# Fitting a nanobody to a bacterial stress protein

The target, a putative general stress protein from bacteria: MSKKIAVLITDEFEDSEFTSPADEFRKAGHEVITIEKQAGKTVKGKKGEASVAIDKSIDEVTPAEFDALLLPGGHSPDYLRGDNRFVTSPAIL

The starting nanobody: QLQLVESGGGLVQAGGSMRLSCAASNNIPFVETGWHRQAPGKQRELVAKIRLRQIDYADSVKGRFTISRDNTKNTVYLQMNSLKVEDTAVYYCAAIIKLQLEEYWGQGTQVTVSS

Predicted starting complex, target first:
Amino acid sequence: MSKKIAVLITDEFEDSEFTSPADEFRKAGHEVITIEKQAGKTVKGKKGEASVAIDKSIDEVTPAEFDALLLPGGHSPDYLRGDNRFVTSPAIL
Amino acid sequence: QLQLVESGGGLVQAGGSMRLSCAASNNIPFVETGWHRQAPGKQRELVAKIRLRQIDYADSVKGRFTISRDNTKNTVYLQMNSLKVEDTAVYYCAAIIKLQLEEYWGQGTQVTVSS
Repeated sequence: MSKKIAVLITDEFEDSEFTSPADEFRKAGHEVITIEKQAGKTVKGKKGEASVAIDKSIDEVTPAEFDALLLPGGHSPDYLRGDNRFVTSPAIL
Repeated sequence: QLQLVESGGGLVQAGGSMRLSCAASNNIPFVETGWHRQAPGKQRELVAKIRLRQIDYADSVKGRFTISRDNTKNTVYLQMNSLKVEDTAVYYCAAIIKLQLEEYWGQGTQVTVSS
């Protein structure tokens, strides 16, 4: 069944760690929602190959609407973890 | 430093209801948060936990207890209905942070169910 995937992402993410799983989720009919501090802005991968528009700000989302998290690597998680709203728990699937 | 403060405990008759609250000092909407309890002489046990849409309950409380989260208040609730004497325990709020396996615990709130 269709799932809703939250992606916590900002600049300098590892490009393929977003693009590959995002493509797979969308191909499977899942909704992929990108989340950062500011909706509507574009963030760029550390290799400069991917550009990602931010769908929602962290303040606009309700965690209970999501089935799973996607946390692309690179420097993006380093920049996000300074803000408690982006801190997560284990068991990401 | 994340702090968790439980409230809402007290004395209640069997069959009664009570709601516990766990207020977090920081906004942590994506952190798994839950309730554990420890009765005298017993080991601490999971009661309920919430992460994203996923909610898990201990078998002993299914259908009687409901966990919920209000992200506007950074608060997680435990609604306890149809209380039994065996629900008597200190109830602790806990949050688990990824990768460092850091566990944050409140100081506990006593729930006493009298027959």

The site combines a helical stretch around target Pro63, a strand carrying Ala68 and Leu69, and a loop running through Asn84 to Ala91. Much of it is nonpolar, with acidic Glu65 and Asp67 alongside. Numbering runs sequentially along each chain and follows no antibody scheme.

All structures and binding outcomes here are computed, not measured. Each variant replaces one or two nanobody residues in the binding loops (CDR1, CDR2 and CDR3) and is compared with the baseline, the best design so far.

## CDR2 and the acidic patch

Problem: Is arginine 53 to glutamate expected to raise or lower affinity?

Solution: It is expected to lower it sharply. Binder Arg53 forms a salt bridge with target Asp67 and hydrogen bonds to the backbone of Ala64, Glu65 and Phe66. With glutamate, no reliable bound arrangement emerges, probably because a negative charge now faces an acidic patch.

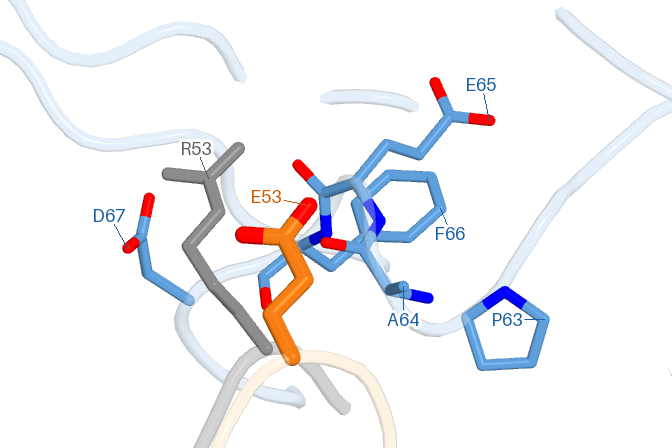
Arginine 53 (old side chain, gray) to glutamate (new, orange), overlaid on the baseline pose beside target Glu65 and Asp67 (blue). Each close-up shows one of several predicted models, with close polar atoms joined by dashes; the text follows the consensus of the predictions, so the two can differ.

Problem: Are isoleucine 28 to tyrosine and arginine 53 to phenylalanine together positive, negative or null for affinity?

Solution: Strongly negative, the prediction says. Binder Ile28 only grazes target Asn84, while Arg53 holds a salt bridge that phenylalanine cannot make. The variant has no convincing placement. The lost charge is the likelier cause, though tyrosine may contribute.

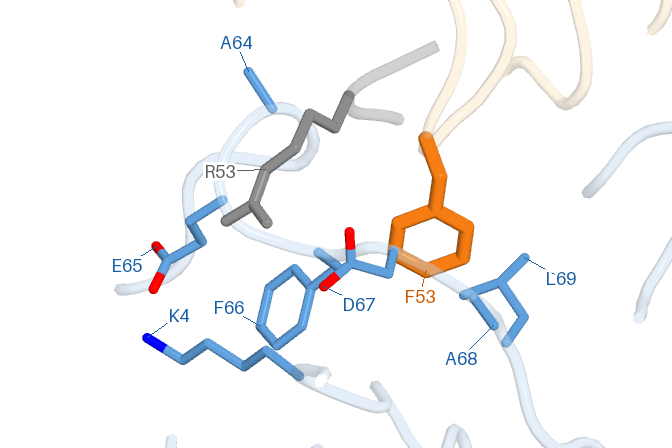
Arginine 53 to phenylalanine, overlaid on the baseline pose near target Glu65, Phe66 and Asp67.

## The CDR3 tip and CDR1

Problem: Would glutamine 100 to aspartate disrupt binding to the target?

Solution: No, it enhances predicted binding. Neither residue touches the target steadily, so the contacts do not explain the gain. Asp100 joins the baseline.

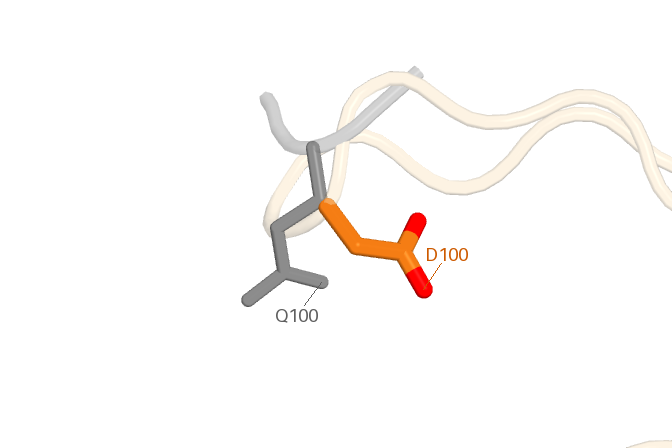
Glutamine 100 to aspartate, with no target residue near enough to draw.

Problem: What are asparagine 27 to leucine and phenylalanine 30 to tryptophan likely to do to binding?

Solution: They are predicted to diminish it greatly. Binder Asn27 shares a backbone hydrogen bond with target Arg85, and binder Phe30 nestles among target Leu8, Ile58, Val61, Pro63 and Leu69. The variant finds no dependable fit. Tryptophan may overfill that hydrophobic pocket, but either replacement could be responsible.

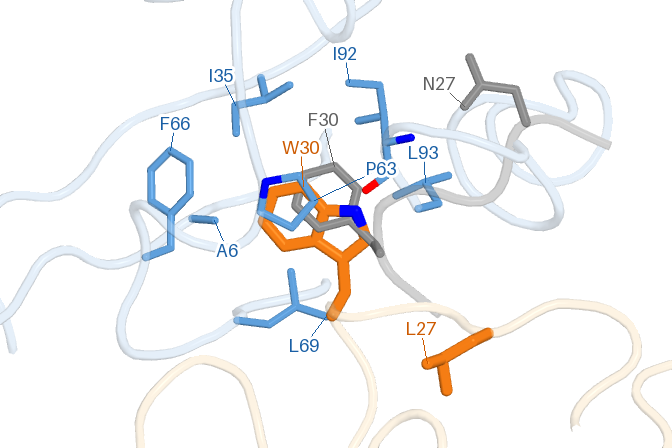
Phenylalanine 30 to tryptophan and asparagine 27 to leucine, with target Ile35, Pro63, Phe66 and Leu69.

## Around the target's Leu69 strand

Problem: Should we expect arginine 53 to proline to enhance or reduce affinity?

Solution: Expect a large reduction. Binder Arg53 pairs its backbone with target Phe66 and its charge with target Asp67. Proline has neither a charge nor a backbone NH, and it restricts the loop's shape, any of which could explain why the complex becomes uncertain.

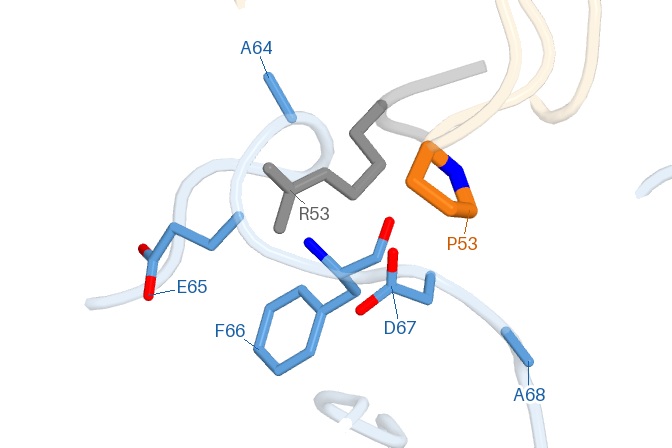
Arginine 53 to proline, set on the baseline pose beside target Phe66 and Asp67.

Problem: How does phenylalanine 30 to asparagine with lysine 98 to phenylalanine rate for affinity: positive, negative or null?

Solution: Very negative, as modelled. In the baseline, binder Phe30 fills the hydrophobic pocket, while Lys98 bonds backbone to backbone with target Thr88 and lies against Ser89 and Pro90. The variant has no clear pose. Small, polar asparagine seems ill suited to the pocket, though its effect is not isolated.

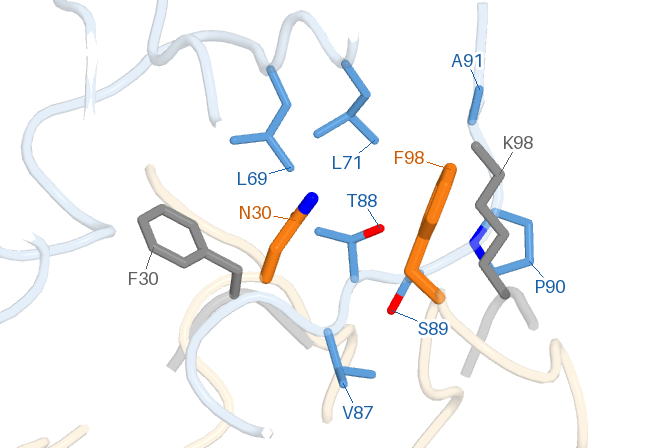
Lysine 98 to phenylalanine and phenylalanine 30 to asparagine on the baseline pose, with target Leu69, Thr88 and Pro90.

Problem: Would leucine 52 to aspartate disrupt binding?

Solution: Yes, predicted binding is severely disrupted. Binder Leu52 rests against target Phe66, Ala68 and Leu69, and with aspartate the nanobody cannot be placed reliably. Burying a charge on nonpolar surface is costly, and nearby target Asp67 probably adds repulsion.

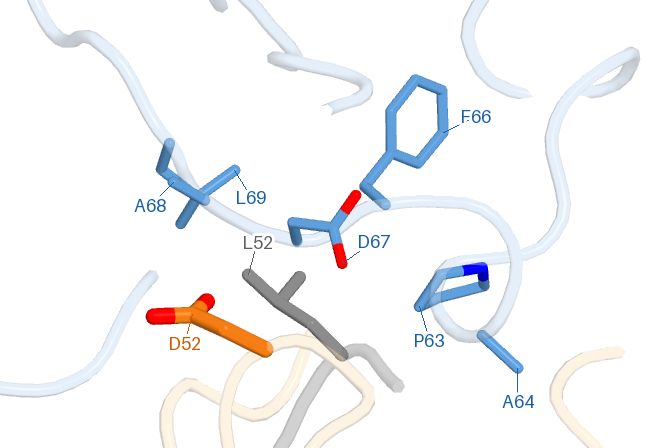
Leucine 52 to aspartate, overlaid on the baseline pose near target Asp67, Ala68 and Leu69.

Problem: What is the likely effect of asparagine 26 to valine plus leucine 52 to glutamine?

Solution: Much weaker predicted binding. Binder Asn26 leans on target Asn84 and binder Leu52 covers the strand, but the variant yields no trustworthy contacts to compare. Glutamine may be too polar for this spot even without a charge, although valine could share the blame.

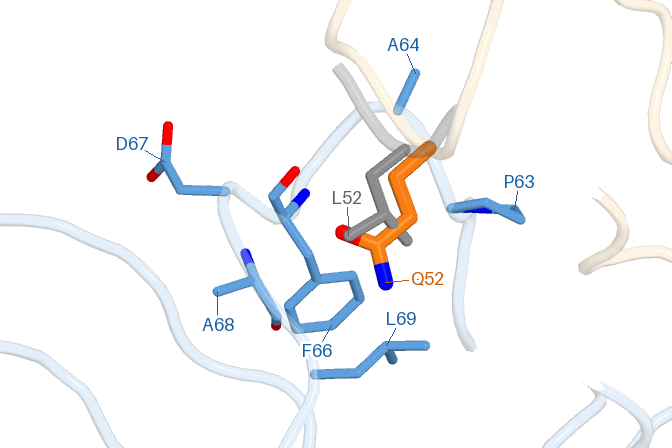
Leucine 52 to glutamine, placed on the baseline pose by target Phe66, Ala68 and Leu69.

## Along the target's Arg85 to Ala91 loop

Problem: Is asparagine 27 to glutamine expected to be affinity-enhancing or affinity-reducing?

Solution: Expected to be strongly reducing. Binder Asn27 lies against target Arg85, their backbones hydrogen bonded. Glutamine keeps the amide and adds just one methylene, yet no settled pose results. The contacts do not readily explain so large an effect; perhaps asparagine supports a particular turn in CDR1.

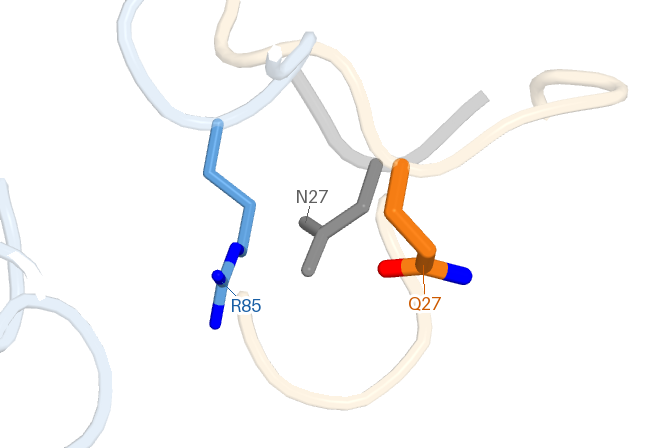
Asparagine 27 to glutamine, overlaid on the baseline pose next to target Arg85.

Problem: Is valine 31 to isoleucine positive, negative or null for affinity?

Solution: Heavily negative, by prediction. Binder Val31 sits against target Val87 and Thr88, whereas isoleucine leaves the docking in doubt. Both side chains are branched and hydrophobic, which suggests there is little room for an extra carbon.

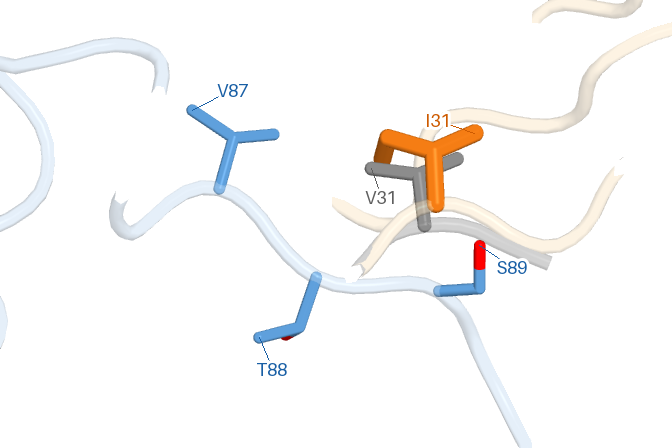
Valine 31 to isoleucine beside target Val87, Thr88 and Ser89.

Problem: Would arginine 51 to leucine disrupt binding?

Solution: Yes, modelled binding is weaker. Binder Arg51 hydrogen bonds to the backbone of target Ser89 and Pro90, which leucine's side chain cannot do, and Leu51 makes no lasting contact. The nanobody shifts, with CDR1 gaining target Thr88, Ile58 and Ala6 as partners for residues 28, 29 and 30, while binder Asn26 and Asn27 release target Asn84 and Arg85. The trade apparently falls short.

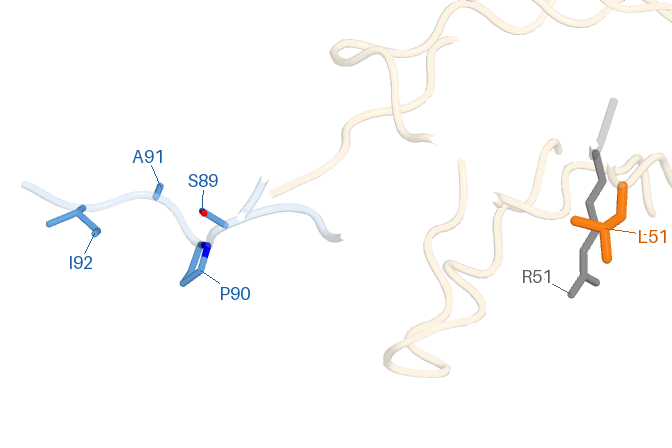
Arginine 51 to leucine near target Ser89, Pro90 and Ile92.

Problem: What are valine 31 to phenylalanine and isoleucine 96 to serine likely to do to binding?

Solution: A steep decline is predicted. Binder Val31 meets target Val87 and Thr88, while binder Ile96 touches target Pro90 and hydrogen bonds through its backbone to Ser89. No credible complex forms with the pair. Crowding at 31 would fit the isoleucine result, but serine also removes nonpolar surface.

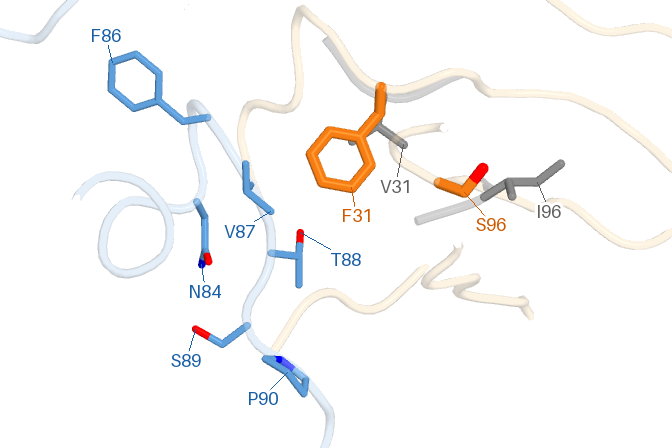
Valine 31 to phenylalanine and isoleucine 96 to serine, with target Val87, Thr88, Ser89 and Pro90.

## CDR2 and CDR1 beside target Pro63

Problem: Are arginine 51 to methionine and leucine 52 to methionine expected to enhance or reduce affinity?

Solution: They are expected to enhance it, and both enter the baseline. Binder Met51 gives up arginine's hydrogen bonds and only brushes target Leu69. Binder Met52 keeps leucine's partners, target Phe66, Ala68 and Leu69, and also reaches Pro63.

The pose shifts too: binder Gln1 now engages target Thr88, Ser89 and Ala91, while binder Asn26 and Asn27 leave target Asn84 and Arg85. Flexible methionine may follow the surface better at 52, but neither replacement can be credited alone.

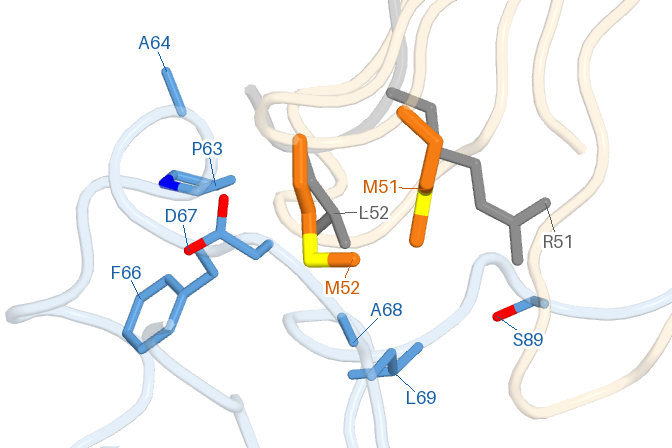
Leucine 52 and arginine 51, each to methionine, with target Pro63, Phe66, Leu69 and Ser89.

Problem: How does methionine 52 to tryptophan rate: positive, negative or null?

Solution: Strongly negative for computed affinity. Binder Met52 fits between target Pro63 and the Leu69 strand, while the tryptophan variant has no well-defined position. Being hydrophobic appears insufficient here, as a broad, rigid ring probably cannot fit where a slender chain does.

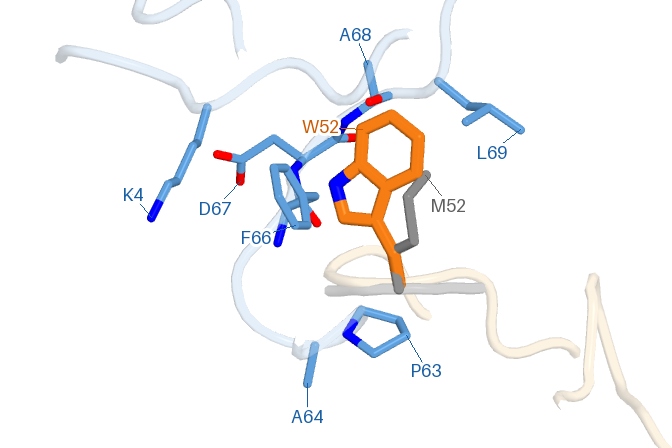
Methionine 52 to tryptophan, laid over the baseline pose among target Pro63, Phe66, Ala68 and Leu69.

Problem: Would isoleucine 28 to valine with proline 29 to lysine disrupt binding?

Solution: Yes, badly, in the prediction. Binder Ile28 now contacts target Val87, and binder Pro29 contacts target Ile58. Changing both leaves the binding mode unresolved. Valine trims one nonpolar side chain, while lysine adds charge and loosens the backbone, and either might do the damage.

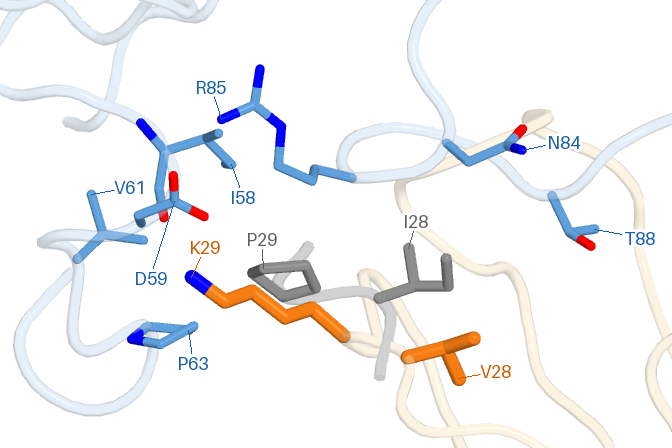
Proline 29 to lysine and isoleucine 28 to valine on the baseline pose, near target Ile58, Pro63 and Thr88.

## CDR3 and its hydrophobic neighbors

Problem: What is leucine 99 to tryptophan likely to do to binding?

Solution: It is predicted to diminish it greatly. Binder Leu99 touches target Pro77, Leu80, Arg81, Phe86 and Val87, and its backbone hydrogen bonds to Arg81. Tryptophan keeps only the packing against Arg81 and Phe86 and reaches target Leu8 and Leu71 instead. Binder Arg53 gains a hydrogen bond to target Ala64, but binder Gln1 loses its hold on the target loop, suggesting that the bulky ring unsettles the wider interface.

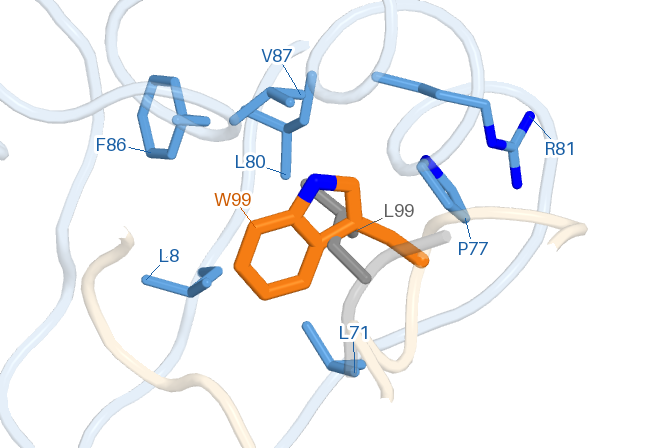
Leucine 99 to tryptophan among target Leu8, Leu71, Leu80, Arg81 and Phe86.

Problem: Is lysine 98 to leucine expected to raise or lower affinity?

Solution: It is expected to raise it, and Leu98 is carried forward. Both side chains rest on target Leu69, and leucine plausibly suits that neighbor better because it brings no charge. Elsewhere, binder Tyr104 gains a hydrogen bond to target Thr88. The improvement comes despite binder Phe30 losing target Pro63, and binder Leu99 losing its bond to target Arg81 and its contact with Phe86.

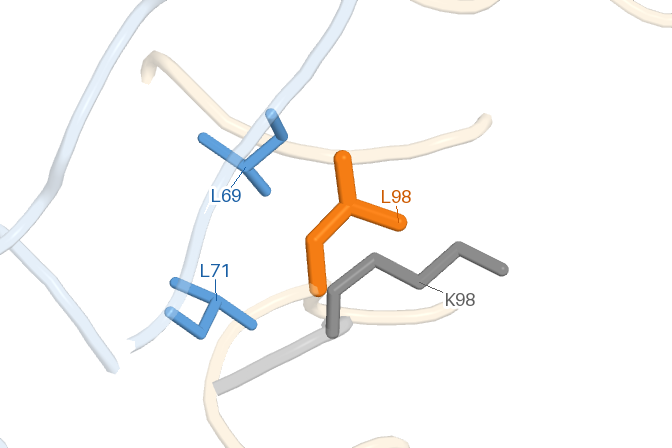
Lysine 98 to leucine beside target Leu69 and Leu71.

## CDR1 at the pocket

Problem: Is phenylalanine 30 to valine positive, negative or null for affinity?

Solution: Deeply negative, as computed. Binder Phe30 is surrounded by target Ala6, Leu8, Ile35, Ile58, Val61, Phe66 and Leu69. The valine variant lacks a reliable pose, probably because its side chain, though nonpolar, is too short to fill the pocket.

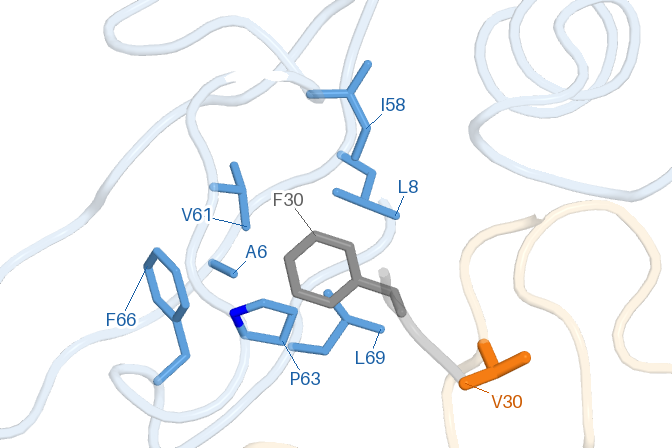
Phenylalanine 30 to valine, overlaid on the baseline pose among target Leu8, Ile58, Phe66 and Leu69.

Problem: Would proline 29 to glutamate disrupt binding?

Solution: Yes, a major disruption is predicted. Binder Pro29 lies against target Ile58 and Pro63, and glutamate gives no convincing complex. As with the lysine variant, a charge on this nonpolar rim or the loss of proline's rigidity could be the reason.

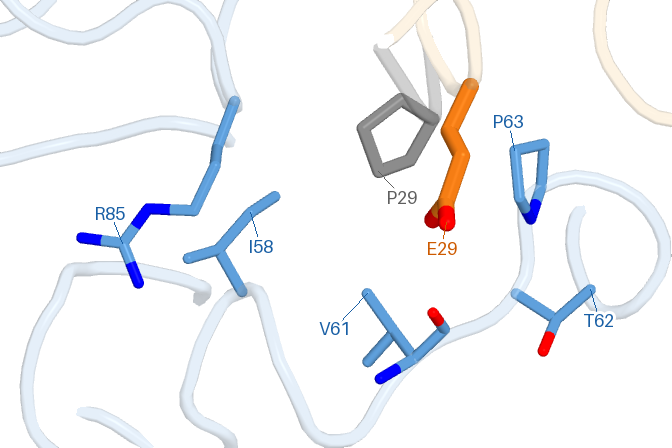
Proline 29 to glutamate near target Ile58, Val61 and Pro63.

## The whole interface

The best design overall: QLQLVESGGGLVQAGGSMRLSCAASNNIPFVETGWHRQAPGKQRELVAKIMMRQIDYADSVKGRFTISRDNTKNTVYLQMNSLKVEDTAVYYCAAIILLDLEEYWGQGTQVTVSS

It carries arginine 51 to methionine, leucine 52 to methionine, lysine 98 to leucine and glutamine 100 to aspartate. Its predicted binding is far better than the starting nanobody's, with moderate confidence in the modelled interface.

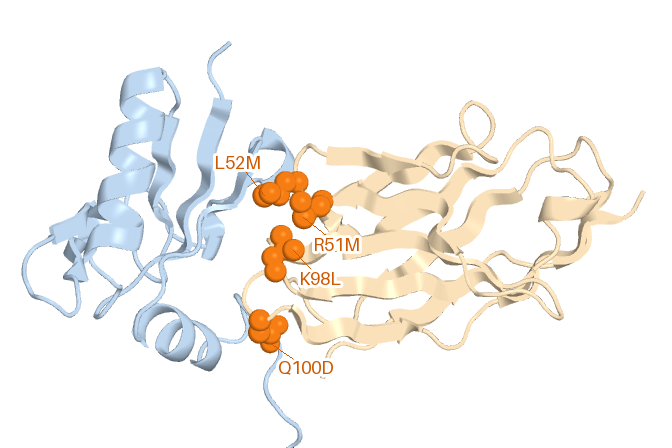
The final complex, with the target pale blue, the binder pale orange and side chains that differ from the start as orange spheres.

The predictions favor a binder with a closely fitted hydrophobic center. On the nanobody, that means phenylalanine at 30 in the pocket, proline at 29 on its rim, a slender nonpolar chain at 52 (best as methionine, paired with Met51), and leucines at 98 and 99. At the edge, they favor a positive Arg53 facing target Asp67, and the best design also has hydrogen bonds from binder Gln1 and Tyr104 to the target loop. Binder Asp100 is favored without a clear structural reason, though it ends up against target Val87.

The predictions argue against charged or polar side chains at binder positions 29 and 52, a smaller residue at 30, tryptophan at 52 or 99, and giving up arginine at 53. Even slight enlargements of binder Asn27 and Val31 fare poorly in the earlier pose, so this target appears to select for size and shape as closely as for chemistry.